Interviewer: The target is a MoaD/ThiS family protein from a Candidatus Bathyarchaeota archaeon: MMKITIKFYGIAYDKTGNREWRQELDEKTTIKLLLEKIVTKYPALGELVYGRDKKMLDYLAISINNRDILGLNGFNTVLHDGDMVFIMPPIGGG

The starting antibody Fv, numbered sequentially along each chain, is: VH: DVQLVESGGGLVQPGGSRKLSCAASGFTISSNNMHWVRQAPEKGLEWVAYINKYDGPTYYADTVKGRFTISRDNPKNTLFLQMTSLRSEDTAMYYCARASYDDDEDLQTTDVWGAGTTVTVSS VL: DIQLTQSPASLAVSLGQRVTISCRASESLSDFGTNVLQWYQQKPGQPPKLLIYAASNLQSGVPARFSGSGSGTDFSLNIHPVEEDDIAMYFCQQTYKIPRTFGGGTKLEIK

Predicted structure:
Amino acid sequence: MMKITIKFYGIAYDKTGNREWRQELDEKTTIKLLLEKIVTKYPALGELVYGRDKKMLDYLAISINNRDILGLNGFNTVLHDGDMVFIMPPIGGG
Amino acid sequence: DVQLVESGGGLVQPGGSRKLSCAASGFTISSNNMHWVRQAPEKGLEWVAYINKYDGPTYYADTVKGRFTISRDNPKNTLFLQMTSLRSEDTAMYYCARASYDDDEDLQTTDVWGAGTTVTVSS
Amino acid sequence: DIQLTQSPASLAVSLGQRVTISCRASESLSDFGTNVLQWYQQKPGQPPKLLIYAASNLQSGVPARFSGSGSGTDFSLNIHPVEEDDIAMYFCQQTYKIPRTFGGGTKLEIK
Repeated sequence: MMKITIKFYGIAYDKTGNREWRQELDEKTTIKLLLEKIVTKYPALGELVYGRDKKMLDYLAISINNRDILGLNGFNTVLHDGDMVFIMPPIGGG
Repeated sequence: DVQLVESGGGLVQPGGSRKLSCAASGFTISSNNMHWVRQAPEKGLEWVAYINKYDGPTYYADTVKGRFTISRDNPKNTLFLQMTSLRSEDTAMYYCARASYDDDEDLQTTDVWGAGTTVTVSS
Repeated sequence: DIQLTQSPASLAVSLGQRVTISCRASESLSDFGTNVLQWYQQKPGQPPKLLIYAASNLQSGVPARFSGSGSGTDFSLNIHPVEEDDIAMYFCQQTYKIPRTFGGGTKLEIK
């Protein structure tokens, strides 16, 4: 089990009511699997994570330890114990 | 002018039920996060329940989970707190409150409070 | 759950003096330079009223003699000069996480 800290900002904070959510996850959990768990806990985020075709949207800016997942393996990026995942709205022009 | 007015309090026996209402004016409940906060006699403030403006799930304090239900009637601009299985520990002033999101600071505040309605649970 | 500990529980001061009320959080409330902590004033027989948000920002209509400071786990509400109208309970609140929690309150009286 890995201990992961999720941080929510902007509309993600407004939709969850939480700045921080700590989770214990199975080894080799990816960002994709994490987002599935997040939407299960906070269904109000579903429309920001999934399109009508159930494909994941590239709307939310997601980083692990200050590195955007677009510079890693995207939604297939594997999490490690102690990772801090930031979930925020897109910062314009980004 | 922005206002919240609670009603429906009173004396109730243990195990009883009570539904509180909170009428809003000057703003739309459906466009705001809302919550109930209670204050037992000579005690501090305790958050009780929260309803998100995005039609998301409701949230409850552990002390009331399974017994209380927050809901709203958007056409009537009214928030509710349905209380069941009431206990003496539920005796308090119950406040309806607006949880506004501040865009600039990225945080929630409780910027509008009702005058409160008292629920007394007594044998 | 985040616990907020206020001190003192009560105090009485003379008009014109400075008052400092402490709020200590069991976990940091600071994130990207934002302090997710509010202060409320509750006068006798009245509901709470928002006084300060984000630890240091005055809510509209609040007199400048109120100020807030702090970060991390330690926060303060300052009142200077104290006036008769300030007789009230004062509560801190965190909105960092659900459940929302309040400090135990501080009762301010005037001698």

Designer: All structures and binding changes here are computational predictions, not observations.

Interviewer: What happens with heavy-chain P57G and light-chain I98L?

Designer: The proline has no stable contact; the isoleucine touches target G17 and N18. The modelled interface improves, making this mutant the parent. Leucine keeps both contacts, and heavy-chain D55 now reaches target A44. Glycine may let that loop adjust, but neither replacement is isolated.

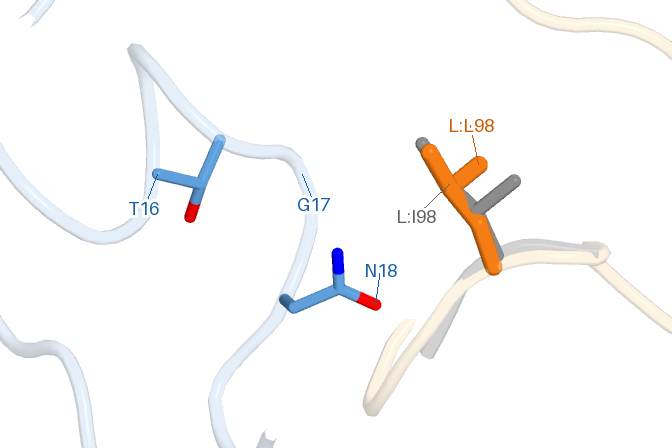
Light-chain I98L beside target T16, G17 and N18, with the old side chain gray, the new orange and target residues blue. The close-ups each come from a single predicted structure, whose polar contacts are dashed; a bond that most other predictions lack is treated as absent in the text.

Interviewer: And light-chain K97V, where lysine rests against target N18?

Designer: Predicted binding is improved, and the replacement stays. Valine lies against target E20, where a compact side chain may fit better.

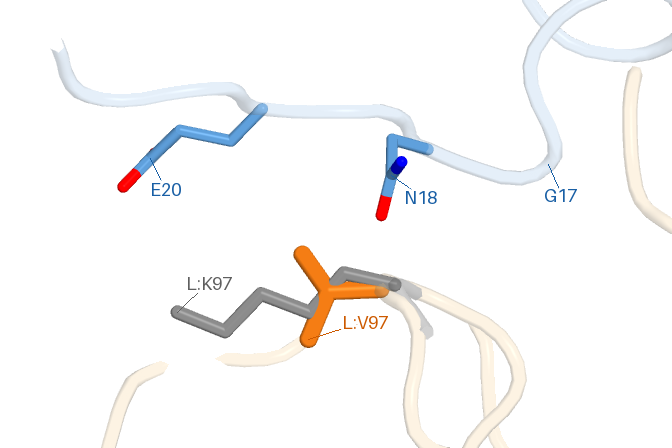
Light-chain K97V near target G17, N18 and E20.

Interviewer: What about heavy-chain K53R/D103E/E105V with light-chain V36A?

Designer: The lysine forms a salt bridge with target D14; the others at most graze the target. This mutant is predicted to bind more tightly and becomes the parent. Arginine keeps the bridge, and no new contact explains the gain.

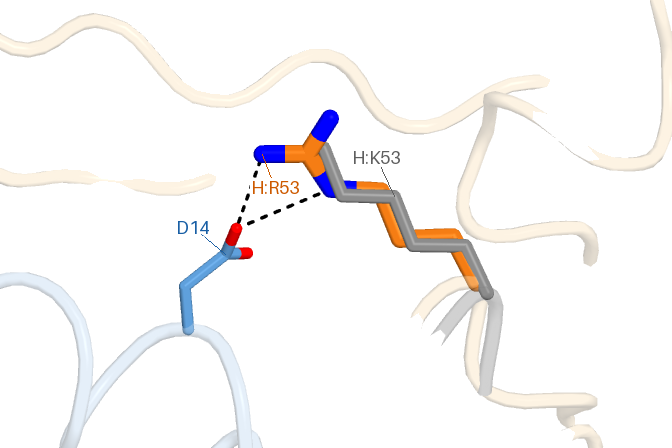
Heavy-chain K53R beside target D14.

Interviewer: How does heavy-chain D106Y/Q108R fare?

Designer: The aspartate bonds to target G10 and R19, the glutamine to target Y13 and D14. The modelled interface deteriorates sharply. No reliable placement emerges, perhaps because the replacements add bulk and remove the salt bridge to R19.

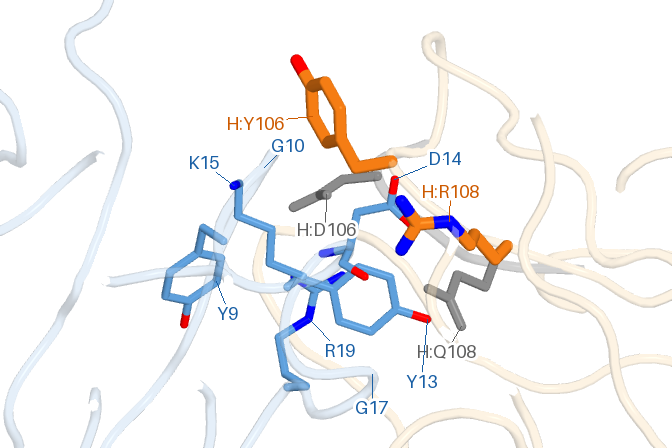
Heavy-chain D106Y/Q108R laid onto the parent's pose, near target G10, Y13, D14 and R19.

Interviewer: And heavy-chain Y54F/D106G with light-chain Y96F/V97K?

Designer: On the target, the heavy-chain tyrosine hydrogen-bonds to D14, the aspartate pairs with R19, the light-chain tyrosine bonds to K7 and E20, and valine touches E20. Predicted binding is greatly reduced. Those side-chain bonds vanish and lysine approaches the positive target R22, so several effects may add up.

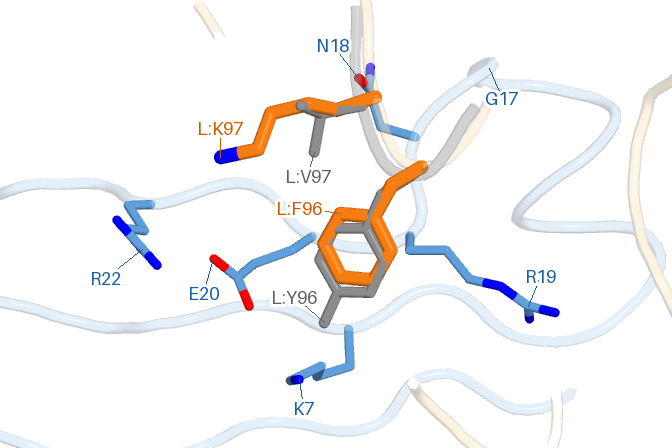
Light-chain Y96F/V97K near target K7, R19, E20 and R22.

Interviewer: What of light-chain Y96L/V97Q, where both old residues touch target E20?

Designer: It is predicted to bind far more weakly. Leucine keeps the backbone bond to target R19 but loses K7 and E20, while glutamine only brushes the surface. Tyrosine's reach and hydroxyl probably matter.

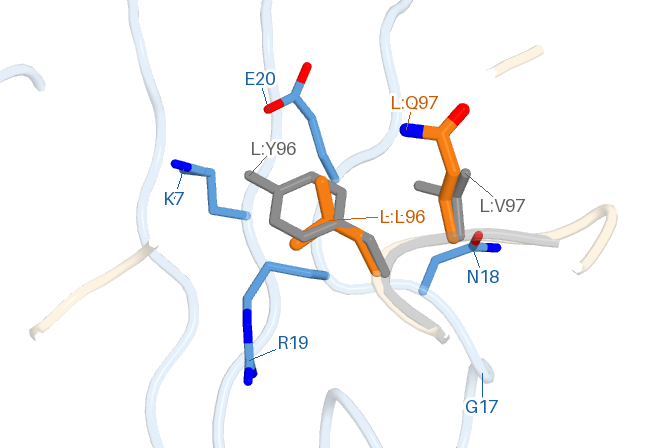
Light-chain Y96L/V97Q near target K7, R19 and E20.

Interviewer: And heavy-chain N33R/N52E/Q108Y with light-chain F32Y?

Designer: The heavy-chain trio hydrogen-bonds along target Y13, D14 and K15; phenylalanine lies against target Y9 and F86. The modelled interface deteriorates greatly. Both new tyrosines keep the old contacts, but glutamate loses the K15 bond, and heavy-chain Y54 loses target I11 and D14. Larger residues may crowd this helix.

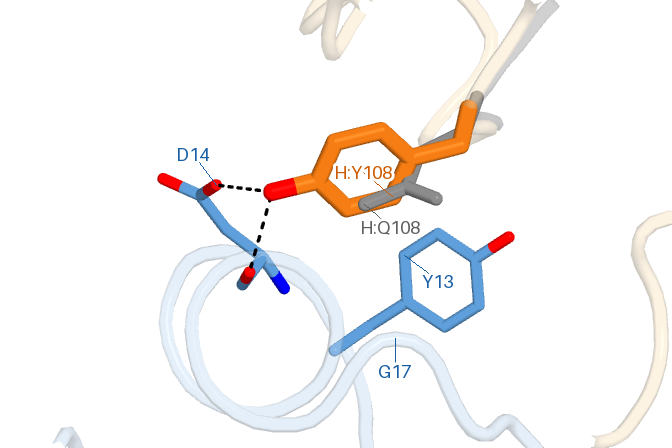
Heavy-chain Q108Y beside target Y13, D14 and G17.

Interviewer: What does light-chain D31K do alone?

Designer: The aspartate forms a salt bridge with target K7 and a hydrogen bond with target Y9. Predicted binding is sharply reduced. Both bonds disappear and lysine sits near K7, probably turning attraction into repulsion.

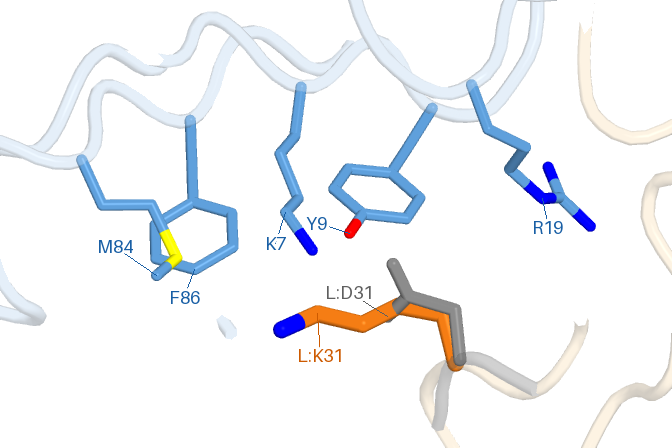
Light-chain D31K near target K7, Y9, R19 and F86.

Interviewer: How about heavy-chain Y54F/Y101R with light-chain Y96D/V97R?

Designer: The heavy-chain tyrosines cover the target around D14; the light-chain pair meets target K7, R19 and E20. The mutant is predicted to bind much more weakly. New salt bridges form with R19 and E20, but heavy-chain R101 has no lasting contact. Charge pairs apparently cannot make up for the lost tyrosines.

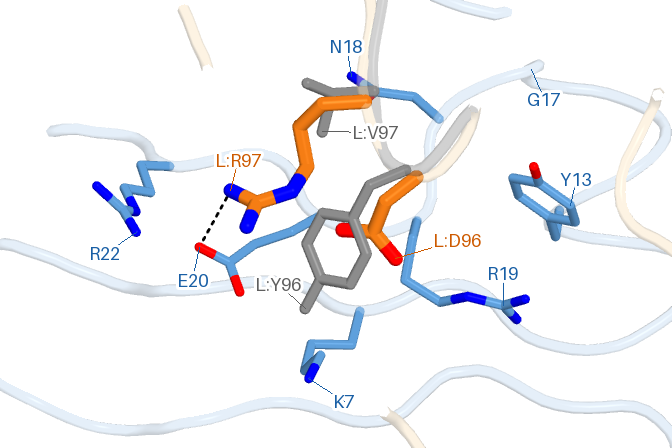
Light-chain Y96D/V97R near target K7, R19, E20 and R22.

Interviewer: And heavy-chain E103D/V105E/Q108E with light-chain N57T?

Designer: Only the glutamine has firm contacts, with target Y13 and D14. Predicted binding is essentially unchanged, so the parent stays. Glutamate retains Y13 but loses the D14 bonds, suggesting those are dispensable.

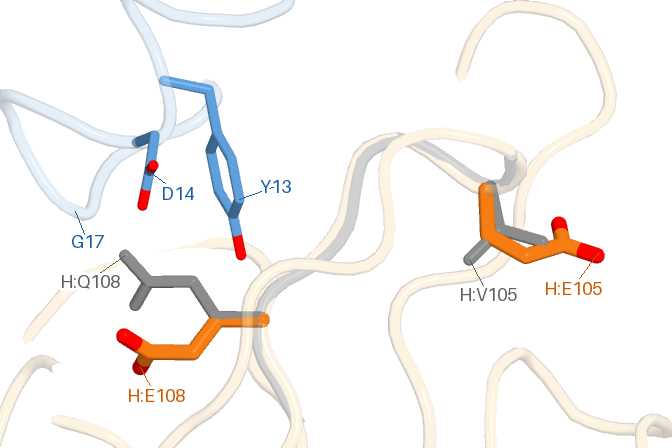
Heavy-chain V105E/Q108E with target Y13, D14 and G17.

Interviewer: What follows from heavy-chain D55R/Y101R with light-chain F32Y/R100Q?

Designer: In order, the old residues touch target A44; G10, Y13 and D14; Y9 and F86; and G17. The modelled interface deteriorates severely. The antibody's position is uncertain, so the cause cannot be traced.

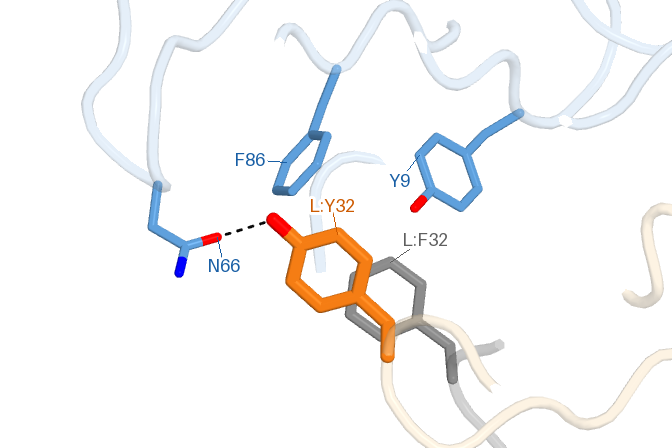
Light-chain F32Y near target Y9, N66 and F86.

Interviewer: And heavy-chain Y54F by itself?

Designer: Tyrosine nestles against target I11, D14 and K15, hydrogen-bonding to D14. Predicted binding is about the same, and the parent is kept. Phenylalanine preserves the packing without the bond, so the hydroxyl seems to add little.

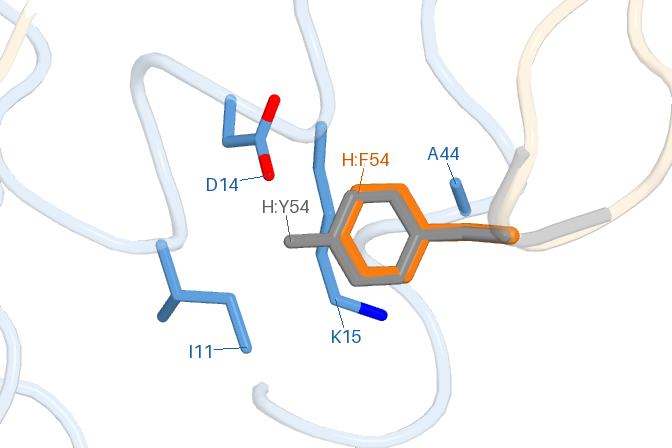
Heavy-chain Y54F beside target I11, D14, K15 and A44.

Interviewer: What about heavy-chain D55Y/Y59L with light-chain Y96D/V97N?

Designer: The heavy-chain pair touches target A44 and Y42, the light-chain pair target K7, R19 and E20. Predicted binding is greatly reduced. Both heavy-chain positions let go, and the light-chain tyrosine's side-chain bonds vanish. Asparagine's new bonds to the target backbone apparently cannot compensate.

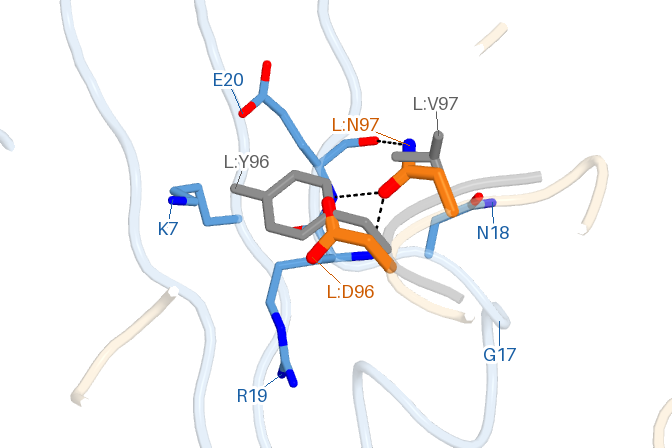
Light-chain Y96D/V97N near target K7, N18, R19 and E20.

Interviewer: And heavy-chain D106G/Q108L with light-chain D31M/L98I?

Designer: The aspartates pair with target R19 and K7, glutamine meets target Y13 and D14, and leucine meets target G17 and N18. This mutant is predicted to bind far more weakly. It has no dependable pose, plausibly because two salt bridges are removed.

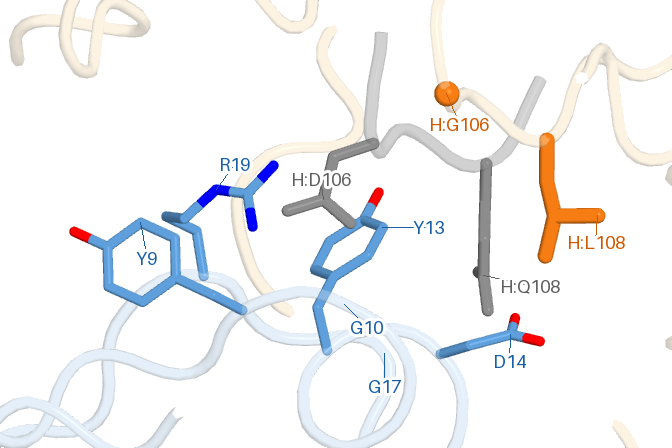
Heavy-chain D106G/Q108L laid onto the parent's pose, near target G10, Y13, D14 and R19.

Interviewer: How does light-chain L98H fare, at that contact with target G17 and N18?

Designer: The modelled interface holds roughly steady, and leucine stays. Histidine also covers G17 and keeps the backbone bond to N18, which suggests a tolerant position.

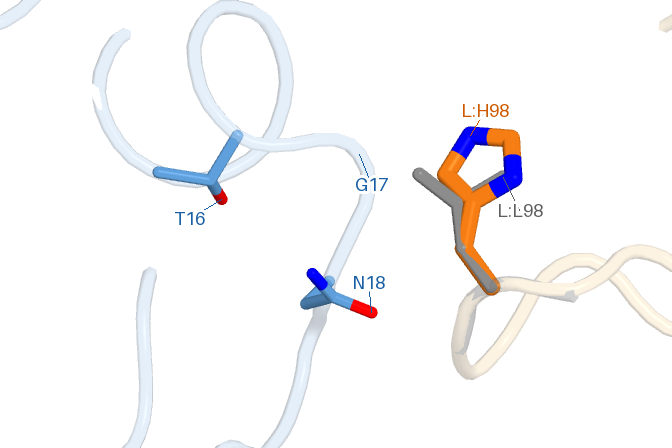
Light-chain L98H beside target T16, G17 and N18.

Interviewer: And heavy-chain Y101A with light-chain Y96N?

Designer: The first tyrosine covers target G10, Y13 and D14; the second meets target K7, R19 and E20. Predicted binding is steeply reduced. Alanine falls out of contact, asparagine keeps only R19, and heavy-chain D106 loses its bonds. The rings may therefore also support neighbouring contacts.

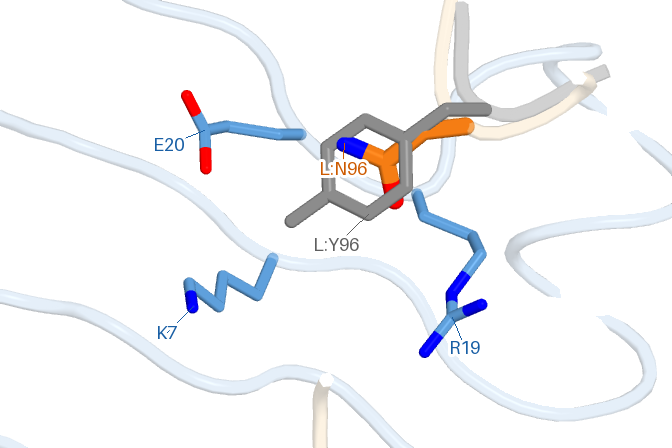
Light-chain Y96N near target K7, R19 and E20.

Interviewer: What of heavy-chain V105F/T109I with light-chain T34V/T95S?

Designer: Only light-chain T95 is firmly engaged, bonding through its backbone to target Y13. Predicted binding is practically unchanged, and the parent remains. Serine keeps that bond and the others add nothing, probably because they are peripheral.

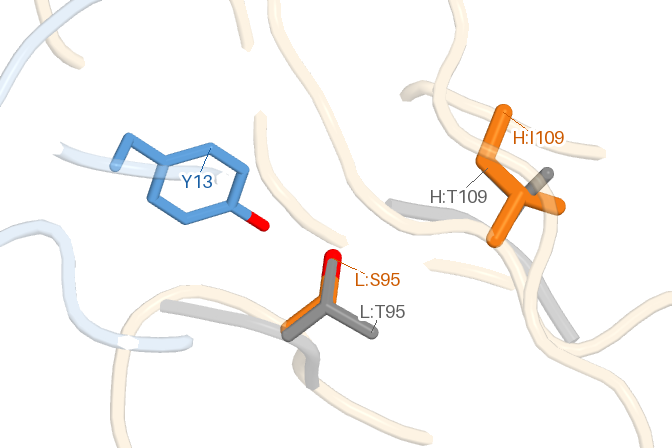
Light-chain T95S and heavy-chain T109I with target Y13.

Interviewer: Which design comes out best?

Designer: It carries heavy-chain K53R/P57G/D103E/E105V and light-chain V36A/K97V/I98L, and is predicted to bind far more tightly than the start, with a confidently modelled interface: VH: DVQLVESGGGLVQPGGSRKLSCAASGFTISSNNMHWVRQAPEKGLEWVAYINRYDGGTYYADTVKGRFTISRDNPKNTLFLQMTSLRSEDTAMYYCARASYDEDVDLQTTDVWGAGTTVTVSS VL: DIQLTQSPASLAVSLGQRVTISCRASESLSDFGTNALQWYQQKPGQPPKLLIYAASNLQSGVPARFSGSGSGTDFSLNIHPVEEDDIAMYFCQQTYVLPRTFGGGTKLEIK

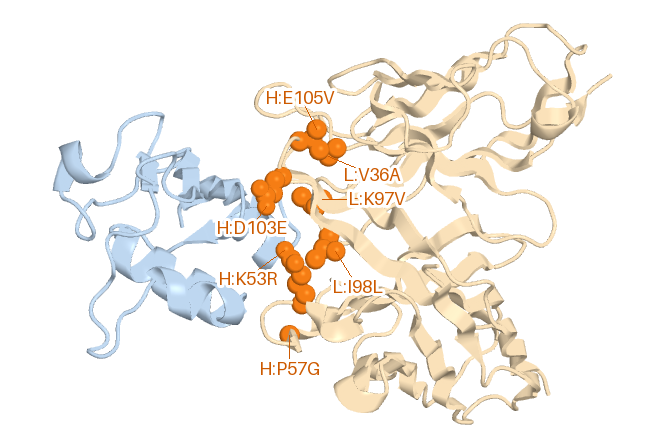
The final complex, target pale blue and binder pale orange, with side chains that differ from the start as orange spheres.

Interviewer: What does this target want from a binder?

Designer: The predictions favor complementary charges: acids at light-chain 31 and heavy-chain 106 facing target K7 and R19, and a base at heavy-chain 53 facing target D14. They favor aromatic rings against the target helix at heavy-chain 54 and 101, with the hydroxyl optional at 54, and tyrosine at light-chain 96 to reach target K7 and E20. Valine is preferred to lysine at light-chain 97, while light-chain 95 and 98, which bond through their backbones, tolerate some variation.

The clearest thing to avoid is a positive charge at light-chain 31. The predictions also argue against crowding target D14 or replacing heavy-chain Y101, heavy-chain D106 or light-chain Y96, though that evidence comes only from combined replacements.